Scientist: The target is dynein light chain from Schistosoma: MSSLKAIIKSVDMPDVMQQDAVDICAMAIKKYSMEKDIAAFMKKEFDRKYSPSWHCIVGSHFGTYISHEAKHFIYFFLDNHAVVLFRTGTVN

The starting binder is this nanobody: QVQLVESGGGLVQAGGSLRLSCAASGSILSIKAVGWYRQAPGKQRELVAAILRDGRTNYADSVKGRFTISRGNAKNTVYLQMNSLSVEDTAVYYCAATTAFIPSGGYPTDDYQYWGQGTQVTVSS

In silico complex, binder last:
């Protein structure tokens, strides 16, 4: 049996929200093959559940340099995807 | 450093009920999920039911509607209420816990770090 656990690399996020990130990511990976589509699914689901404005990056190799709202950031690996998910304030 | 102790197993007539308990001690605040697994002779260990820290639950198809997993008020004990038991439910039942986040629908045994000793459930016809 292969492992399905998420590997959390960096986090500032409540446990319930972390579990949602892992679950929604798992759903996205089942539905989509392109990392762009996985990221779009993640962002849209978090906007719906936790209000805008969420941002998501999915890939294998990347650097990031971002600002985020407190308690609204996670960087994790699931199923060979690196995922960054975070929220910023409302953008007008 | 989590220890798990099962209790409540035994012999029961088909159609009967049992309630299993899993008492956790040690670093229990780090537990993200607790699951009940069972293993019948000659078979692979299989998920029966799991409960996440936030109360989400998952059940094997073979036990849906008959078994209920729940957590006690103090959060250090997890219960498995088993109703309408049949001979196919005979197995050693194991409590397991993980400190990792795992997708709610997937509970592979390799992702569980802590296991109890097991408790025998025997259903007689």
């Amino acid at each position: 049996m292969s492992s399905l656990k998420a590997i959390i690399k960096s986090v500032d996020m409540p446990d319930v929200m972390q579990q949602d990130a892992v679950d929604i990511c798992a759903m996205a990976i089942k539905k989509y093959s392109m990392e762009k589509d996985i990221a779009a699914f993640m962002k849209k689901e978090f906007d719906r559940k936790y209000s805008p404005s969420w941002h998501c990056i999915v890939g294998s190799h990347f650097g990031t340099y971002i600002s985020h709202e407190a308690k609204h950031f996670i960087y994790f690996f699931l199923d060979n995807h690196a995922v960054v998910l975070f929220r910023t304030g409302t953008v007008n | 450093q989590v220890q798990l102790v099962e209790s409540g197993g035994g012999l029961v007539q088909a159609g009967g009920s049992l309630r299993l308990s899993c008492a956790a001690s040690g670093s229990i605040l780090s537990i993200k999920a607790v699951g009940w697994y069972r293993q019948a002779p000659g078979k692979q260990r299989e998920l029966v039911a799991a409960i996440l820290r936030d109360g989400r639950t998952n059940y094997a198809d073979s036990v849906k509607g008959r078994f209920t997993i729940s957590r006690g008020n103090a959060k250090n004990t997890v219960y498995l209420q088993m109703n309408s038991l049949s001979v196919e439910d005979t197995a050693v039942y194991y409590c397991a816990a993980t400190t990792a986040f795992i997708p709610s629908g997937g509970y592979p045994t390799d992702d569980y770090q802590y296991w109890g000793q097991g408790t025998q459930v025997t259903v007689s016809s």

Nothing here comes from an assay; all structures and effects on binding are model predictions.

Numbering each chain sequentially, is binding lost with Pro103→Glu in the binder's CDR3?

Colleague: Yes, predicted binding declines. Pro103 rests against the target's Leu4, Val22, Ala26 and Leu78, whereas the mutant has no reliable pose. That nonpolar patch is probably a poor home for a charged side chain. The parent sequence, meaning the best design so far, stays as it is.

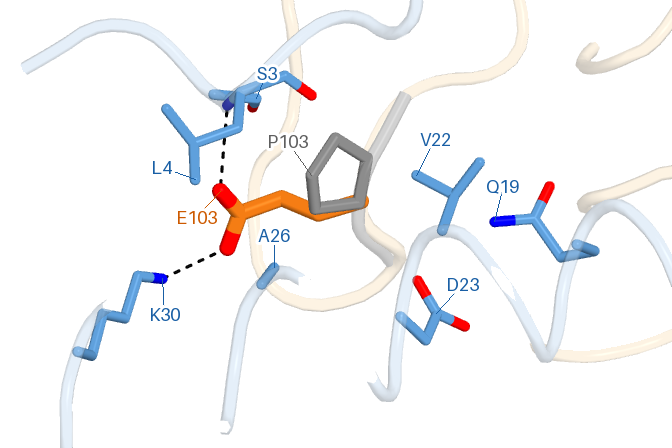
Pro103→Glu, with the old side chain in gray, the new one in orange, and target residues including Leu4, Val22 and Ala26 in blue. Dashes in these pictures mark polar contacts in a single prediction; the discussion ignores those that don't recur across predictions.

Scientist: What happens to binding in the Phe101→Tyr mutant?

Colleague: It likely goes down. Phe101, in CDR3, makes a backbone-to-backbone hydrogen bond with target Ala6 and lies against Ile8, Asp15, Gln18 and Gln19. The tyrosine version can't be placed with confidence, but its added hydroxyl may be hard to accommodate there.

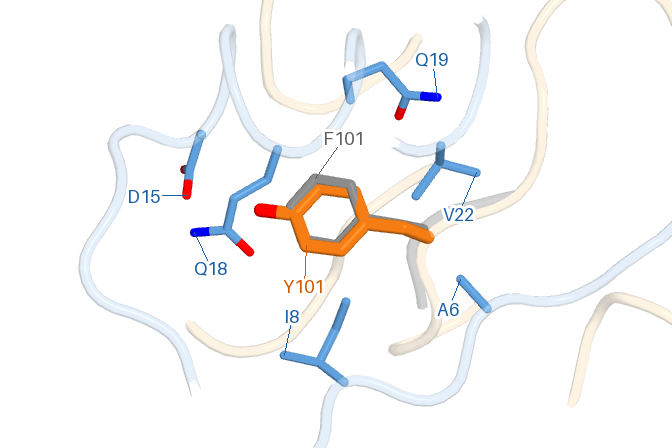
Phe101→Tyr among target Ala6, Ile8, Asp15, Gln18, Gln19 and Val22.

Scientist: Describe the binding consequence of Phe101→Asn.

Colleague: Decline, and the predicted drop is large. No dependable pose emerges. Asparagine is small and polar, so it presumably can't fill the space the ring occupies between target Ile8 and the helix carrying Gln18 and Gln19.

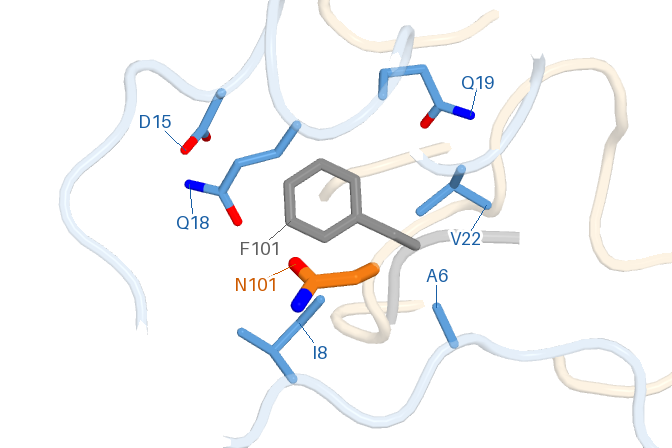
Phe101→Asn overlaid on the parent's pose, near target Ile8, Gln18 and Gln19.

Scientist: Does Arg53→Tyr with Pro103→Met weaken or strengthen the association with the target?

Colleague: It weakens it greatly in the model. Arg53, in CDR2, forms a salt bridge with target Asp15 that tyrosine can't make, and methionine replaces a compact, rigid ring beside target Val22 and Ala26 with a long, flexible chain. The new contacts are uncertain, and either mutation could be responsible.

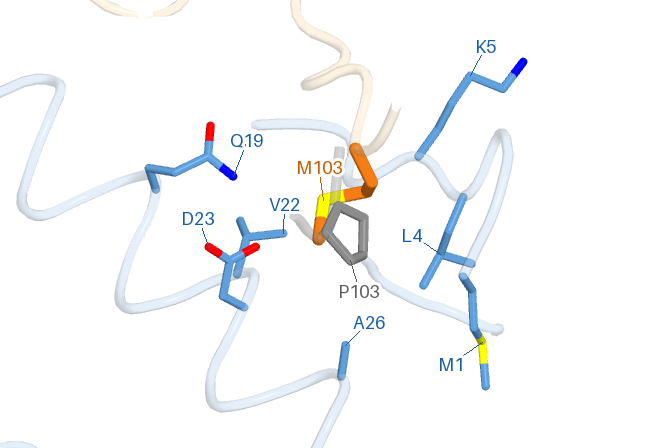
Pro103→Met near target Leu4, Val22, Asp23 and Ala26.

Scientist: Is binding lost with Leu52→Asn plus Phe101→Asp?

Colleague: Yes, computed binding falls steeply, and no clear pose remains. Leu52, in CDR2, and Phe101 both lean on target Gln19 in the parent sequence. Both become polar, and Asp101 would bring a negative charge near target Asp15, though I can't separate the two effects.

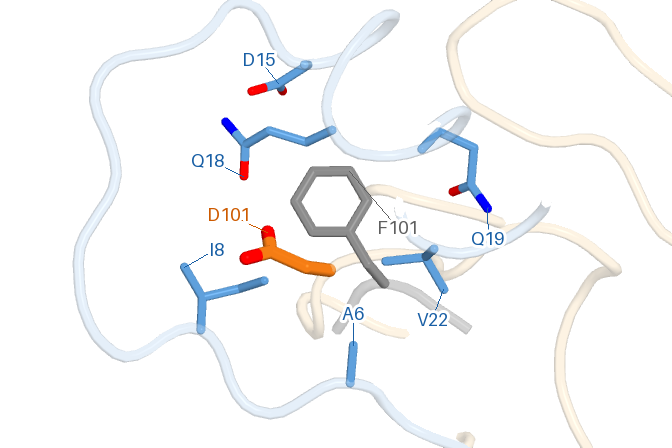
Phe101→Asp overlaid on the parent's pose, near target Ile8, Asp15 and Gln19.

Scientist: What happens to binding with Leu52→Asp and Arg56→Gly together?

Colleague: It likely goes far down. Arg56, also in CDR2, forms salt bridges with target Asp20 and Asp23. Glycine can't supply those, and aspartate replaces the leucine at target Gln19 with a charge facing an acidic helix. The mutant's placement is unresolved, so this charge mismatch is an inference about the pair.

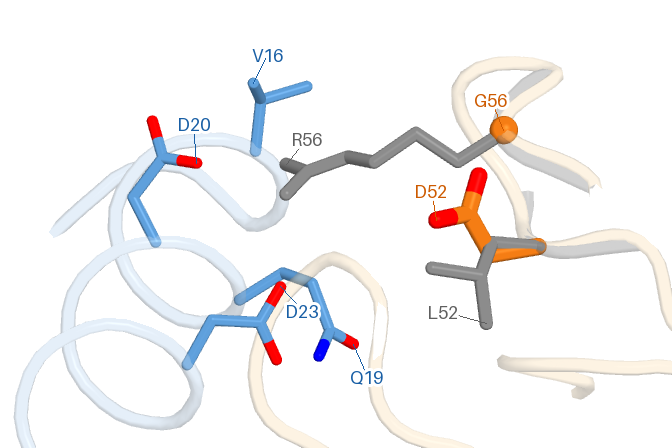
Arg56→Gly and Leu52→Asp overlaid on the parent's pose, with target Val16, Gln19, Asp20 and Asp23.

Scientist: Give me a verdict on the effect of Arg56→Lys.

Colleague: Decline, as modelled. Lysine keeps the charge but trades both salt bridges for no lasting target contact. The binder's Leu52 also loses target Gln19, and its Ile102 loses target Leu4 and Lys5. Charge alone seems insufficient; arginine's reach and its several hydrogen-bond donors may matter.

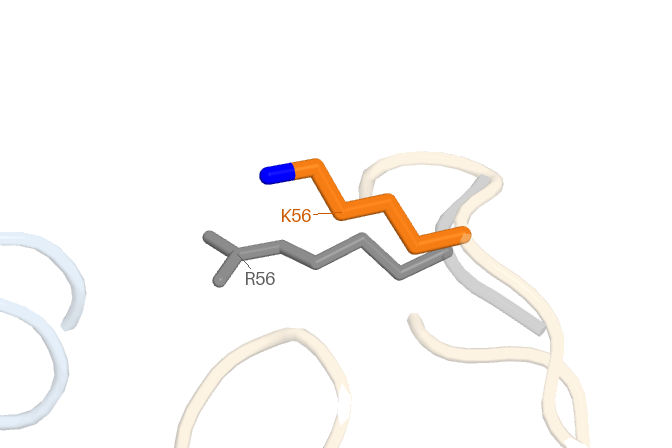
Arg56→Lys with the parent binder overlaid on the new pose, and no target residue near enough to draw.

Scientist: Does Ser104→Asn weaken or strengthen the association?

Colleague: It's predicted to weaken it sharply. Ser104, in CDR3, hydrogen-bonds to target Asp23 through both backbone and hydroxyl, while the mutant finds no trustworthy pose. Asparagine can donate hydrogen bonds too, but probably not in that close, paired geometry.

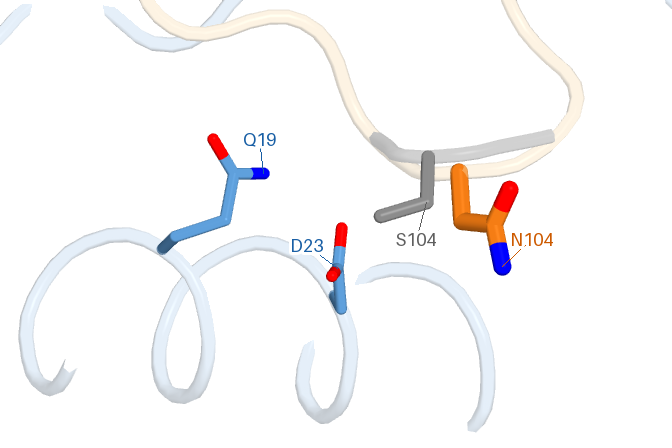
Ser104→Asn beside target Gln19 and Asp23.

Scientist: Is binding lost with Asp54→Ser?

Colleague: No, predicted binding improves. Asp54, in CDR2, only grazes target Val16, whereas serine settles against Val16 and Gln19. The binder's Phe101 gains target Ala6 and Val22 while leaving Asp15. Removing a negative charge beside the acidic helix plausibly helps, even though binder Ile102 loses target Leu4 and Lys5, and binder Arg56 nears the like-charged target Lys49. Ser54 joins the parent sequence.

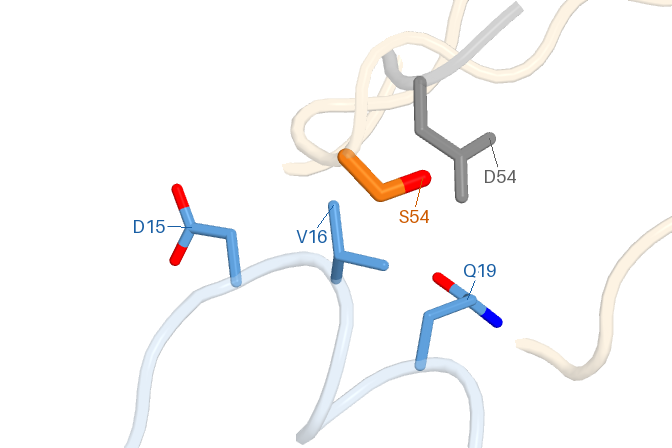
Asp54→Ser beside target Asp15, Val16 and Gln19.

Scientist: What happens to binding when Phe101→Tyr is combined with Pro103→Val?

Colleague: It likely drops a long way. Both original residues touch target Val22, with Phe101 also reaching Ile8 and Pro103 reaching Ala26. The mutant can't be positioned reliably. Tyrosine is already unfavorable alone, and losing proline's backbone constraint may add to the cost.

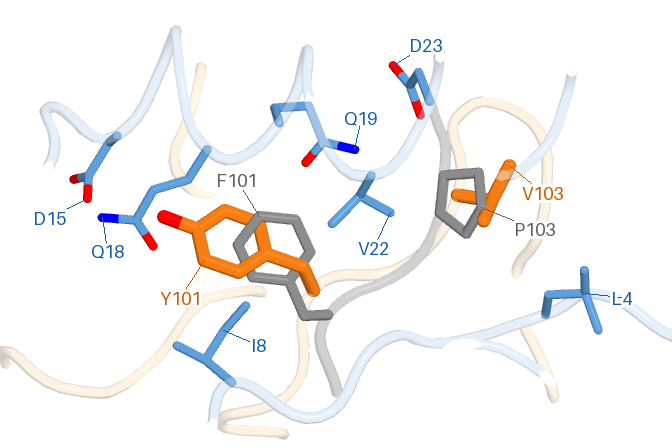
Phe101→Tyr and Pro103→Val near target Leu4, Ile8, Gln19 and Val22.

Scientist: Sum up Pro108→Glu.

Colleague: Decline, a large one by prediction. Pro108, in CDR3, sits against target Met1, while glutamate merely brushes Met1, Ser2 and Ser3. A new backbone hydrogen bond from binder Gly106 to target Ser3 doesn't compensate. Proline may supply both packing and loop shape at the target's N-terminus.

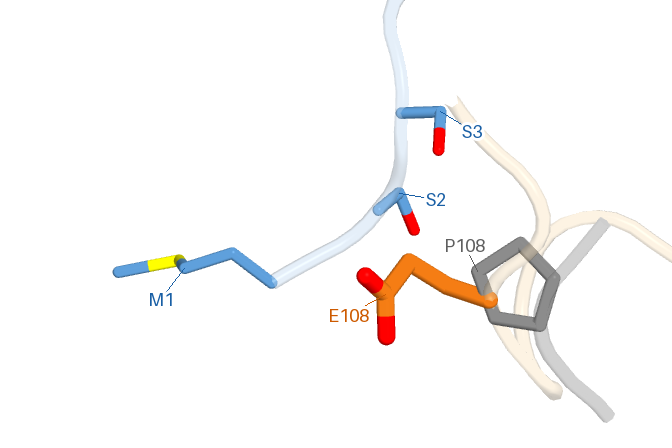
Pro108→Glu beside target Met1, Ser2 and Ser3.

Scientist: Does Ser104→Pro weaken or strengthen the association?

Colleague: It weakens it severely in the model, leaving no convincing pose. Proline has neither the backbone NH nor the hydroxyl that serine offers target Asp23. Together with the asparagine mutant, this suggests that the paired hydrogen bonds matter.

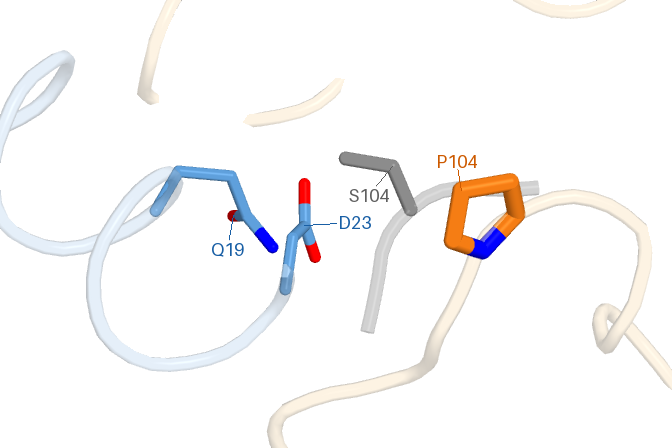
Ser104→Pro overlaid on the parent's pose, with target Gln19 and Asp23.

Scientist: Is binding lost with Asn58→Asp?

Colleague: No, the prediction is a gain. Neither residue at this CDR2 position keeps contact with the target, so local contacts don't explain it. Over in CDR3, Pro108 and Asp110 now meet target Ser2, and Asp110 hydrogen-bonds to the backbone of target Met1, so the effect may be indirect. The parent sequence now carries Ser54 and Asp58.

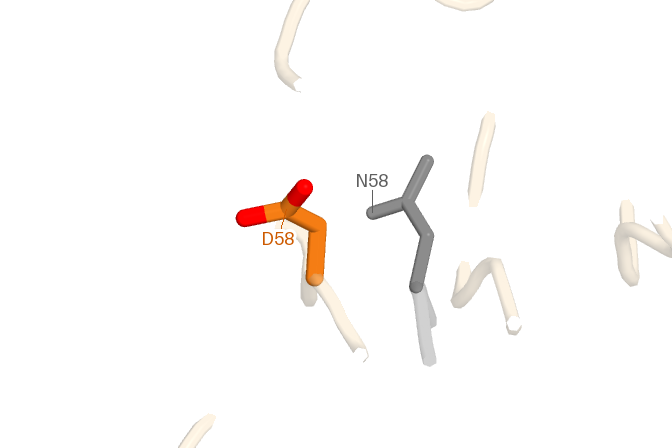
Asn58→Asp, with no target residue near enough to draw.

Scientist: What happens to binding in the mutant with Arg53→His and Phe101→Tyr?

Colleague: It likely falls a great deal. Histidine touches target Asp15 but lacks arginine's salt bridge. Tyrosine keeps the backbone bond to target Ala6 and adds a hydrogen bond to Asp15, yet gives up packing against Ala6 and Val22. Elsewhere, binder Ser54 loses target Gln19, and contacts with the target's N-terminus reshuffle. The new hydrogen bond apparently can't offset the combined losses.

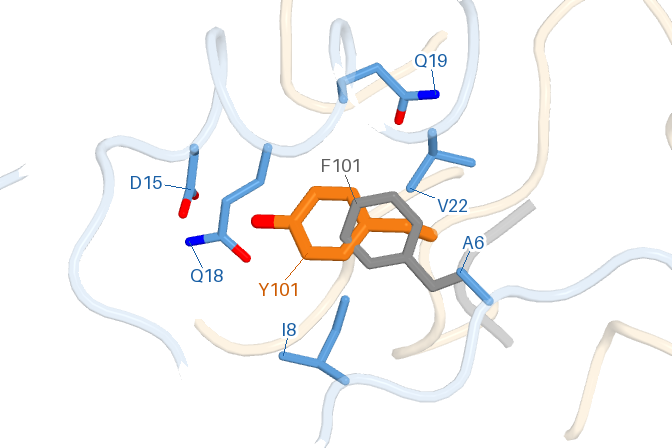
Phe101→Tyr with target Ala6, Ile8, Asp15, Gln18, Gln19 and Val22.

Scientist: What does Leu52→Ile do to binding?

Colleague: Lowers it, according to the model. Both isomers contact target Gln19, but binder Ser54 loses that residue and binder Ser104 loses a hydrogen bond to target Asp23. The binder's Phe101 trades packing on target Ala6 for Asp15, while its Pro103 and Pro108 gain target Leu78 and Ser3, respectively. Branching nearer the backbone may nudge the neighbors out of their preferred fit.

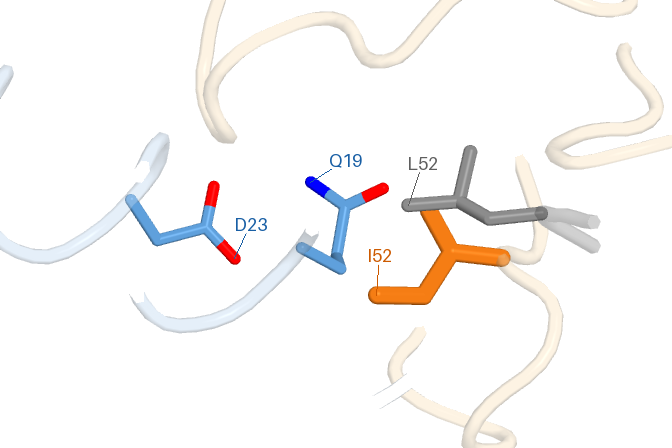
Leu52→Ile beside target Gln19 and Asp23.

Scientist: Does Leu52→Glu with Phe101→Trp weaken or strengthen the association?

Colleague: It's expected to weaken it heavily, and the mutant has no well-defined pose. Glutamate would put an acid where leucine meets target Gln19, and tryptophan may be too bulky for the site between target Ala6, Ile8 and Val22. Neither can be blamed alone.

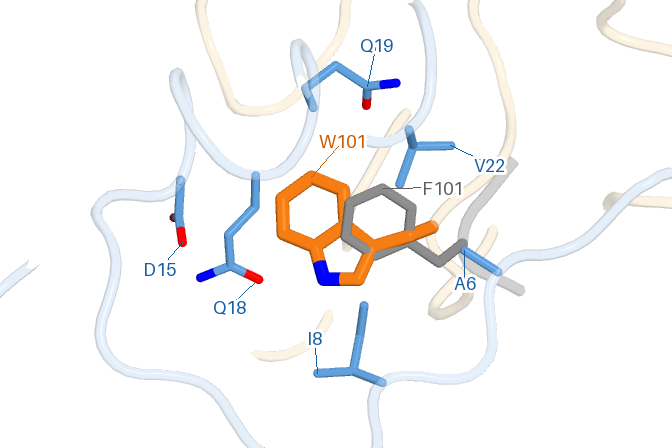
Phe101→Trp near target Ala6, Ile8, Gln19 and Val22.

Scientist: Is binding lost with Thr99→Met plus Gly106→Ser?

Colleague: No, computed binding rises. Both lie in CDR3. Position 99 has no persistent target contact before or after, and position 106 goes from none to a faint touch on target Ser3. That explains little; a change in the loop's preferred shape is possible, and neither mutation can take sole credit. Both are kept.

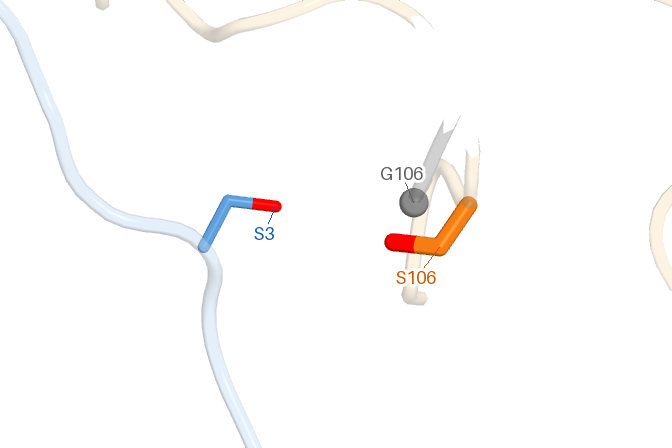
Gly106→Ser beside target Ser3.

Scientist: Which design ranks best overall?

Colleague: The one carrying Asp54→Ser, Asn58→Asp, Thr99→Met and Gly106→Ser. Its predicted binding is far better than the starting design's, and its interface is modelled with confidence: QVQLVESGGGLVQAGGSLRLSCAASGSILSIKAVGWYRQAPGKQRELVAAILRSGRTDYADSVKGRFTISRGNAKNTVYLQMNSLSVEDTAVYYCAATMAFIPSGSYPTDDYQYWGQGTQVTVSS

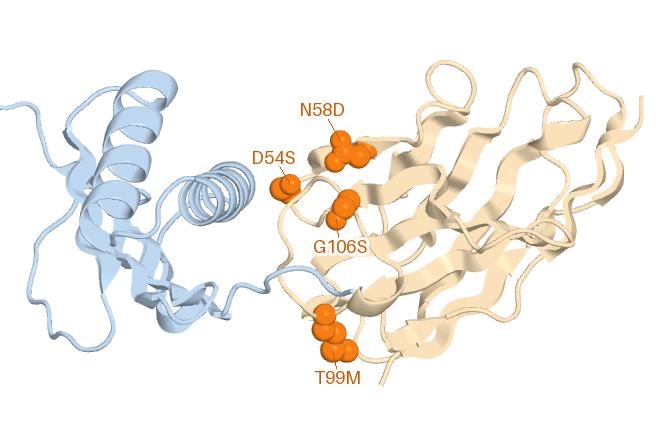
The whole final complex, with the target in pale blue, the binder in pale orange, and side chains that differ from the start as orange spheres.

Scientist: So what does this target want from a binder?

Colleague: In CDR3, the predictions favor phenylalanine at 101 against target Ala6, Ile8, Gln18, Gln19 and Val22, proline at 103 on target Leu4, Val22 and Ala26, and serine at 104 bonded twice to target Asp23. The binder's Pro108, Asp110 and Asp111 hold the target's first three residues through packing and hydrogen bonds.

In CDR2, they favor arginines at 53 and 56 for target Asp15 and Asp23, with leucine at 52 and a small, neutral serine at 54 against target Gln19. Binder Asp58 and the Met99 and Ser106 pair are also favored, for unclear reasons.

They argue against acids at 52, 54, 101, 103 and 108, although the evidence at 52 and 101 comes from double mutants. Even similar-looking replacements are best avoided at the key contacts: isoleucine at 52, lysine at 56, tyrosine at 101 and asparagine at 104 each lower predicted binding.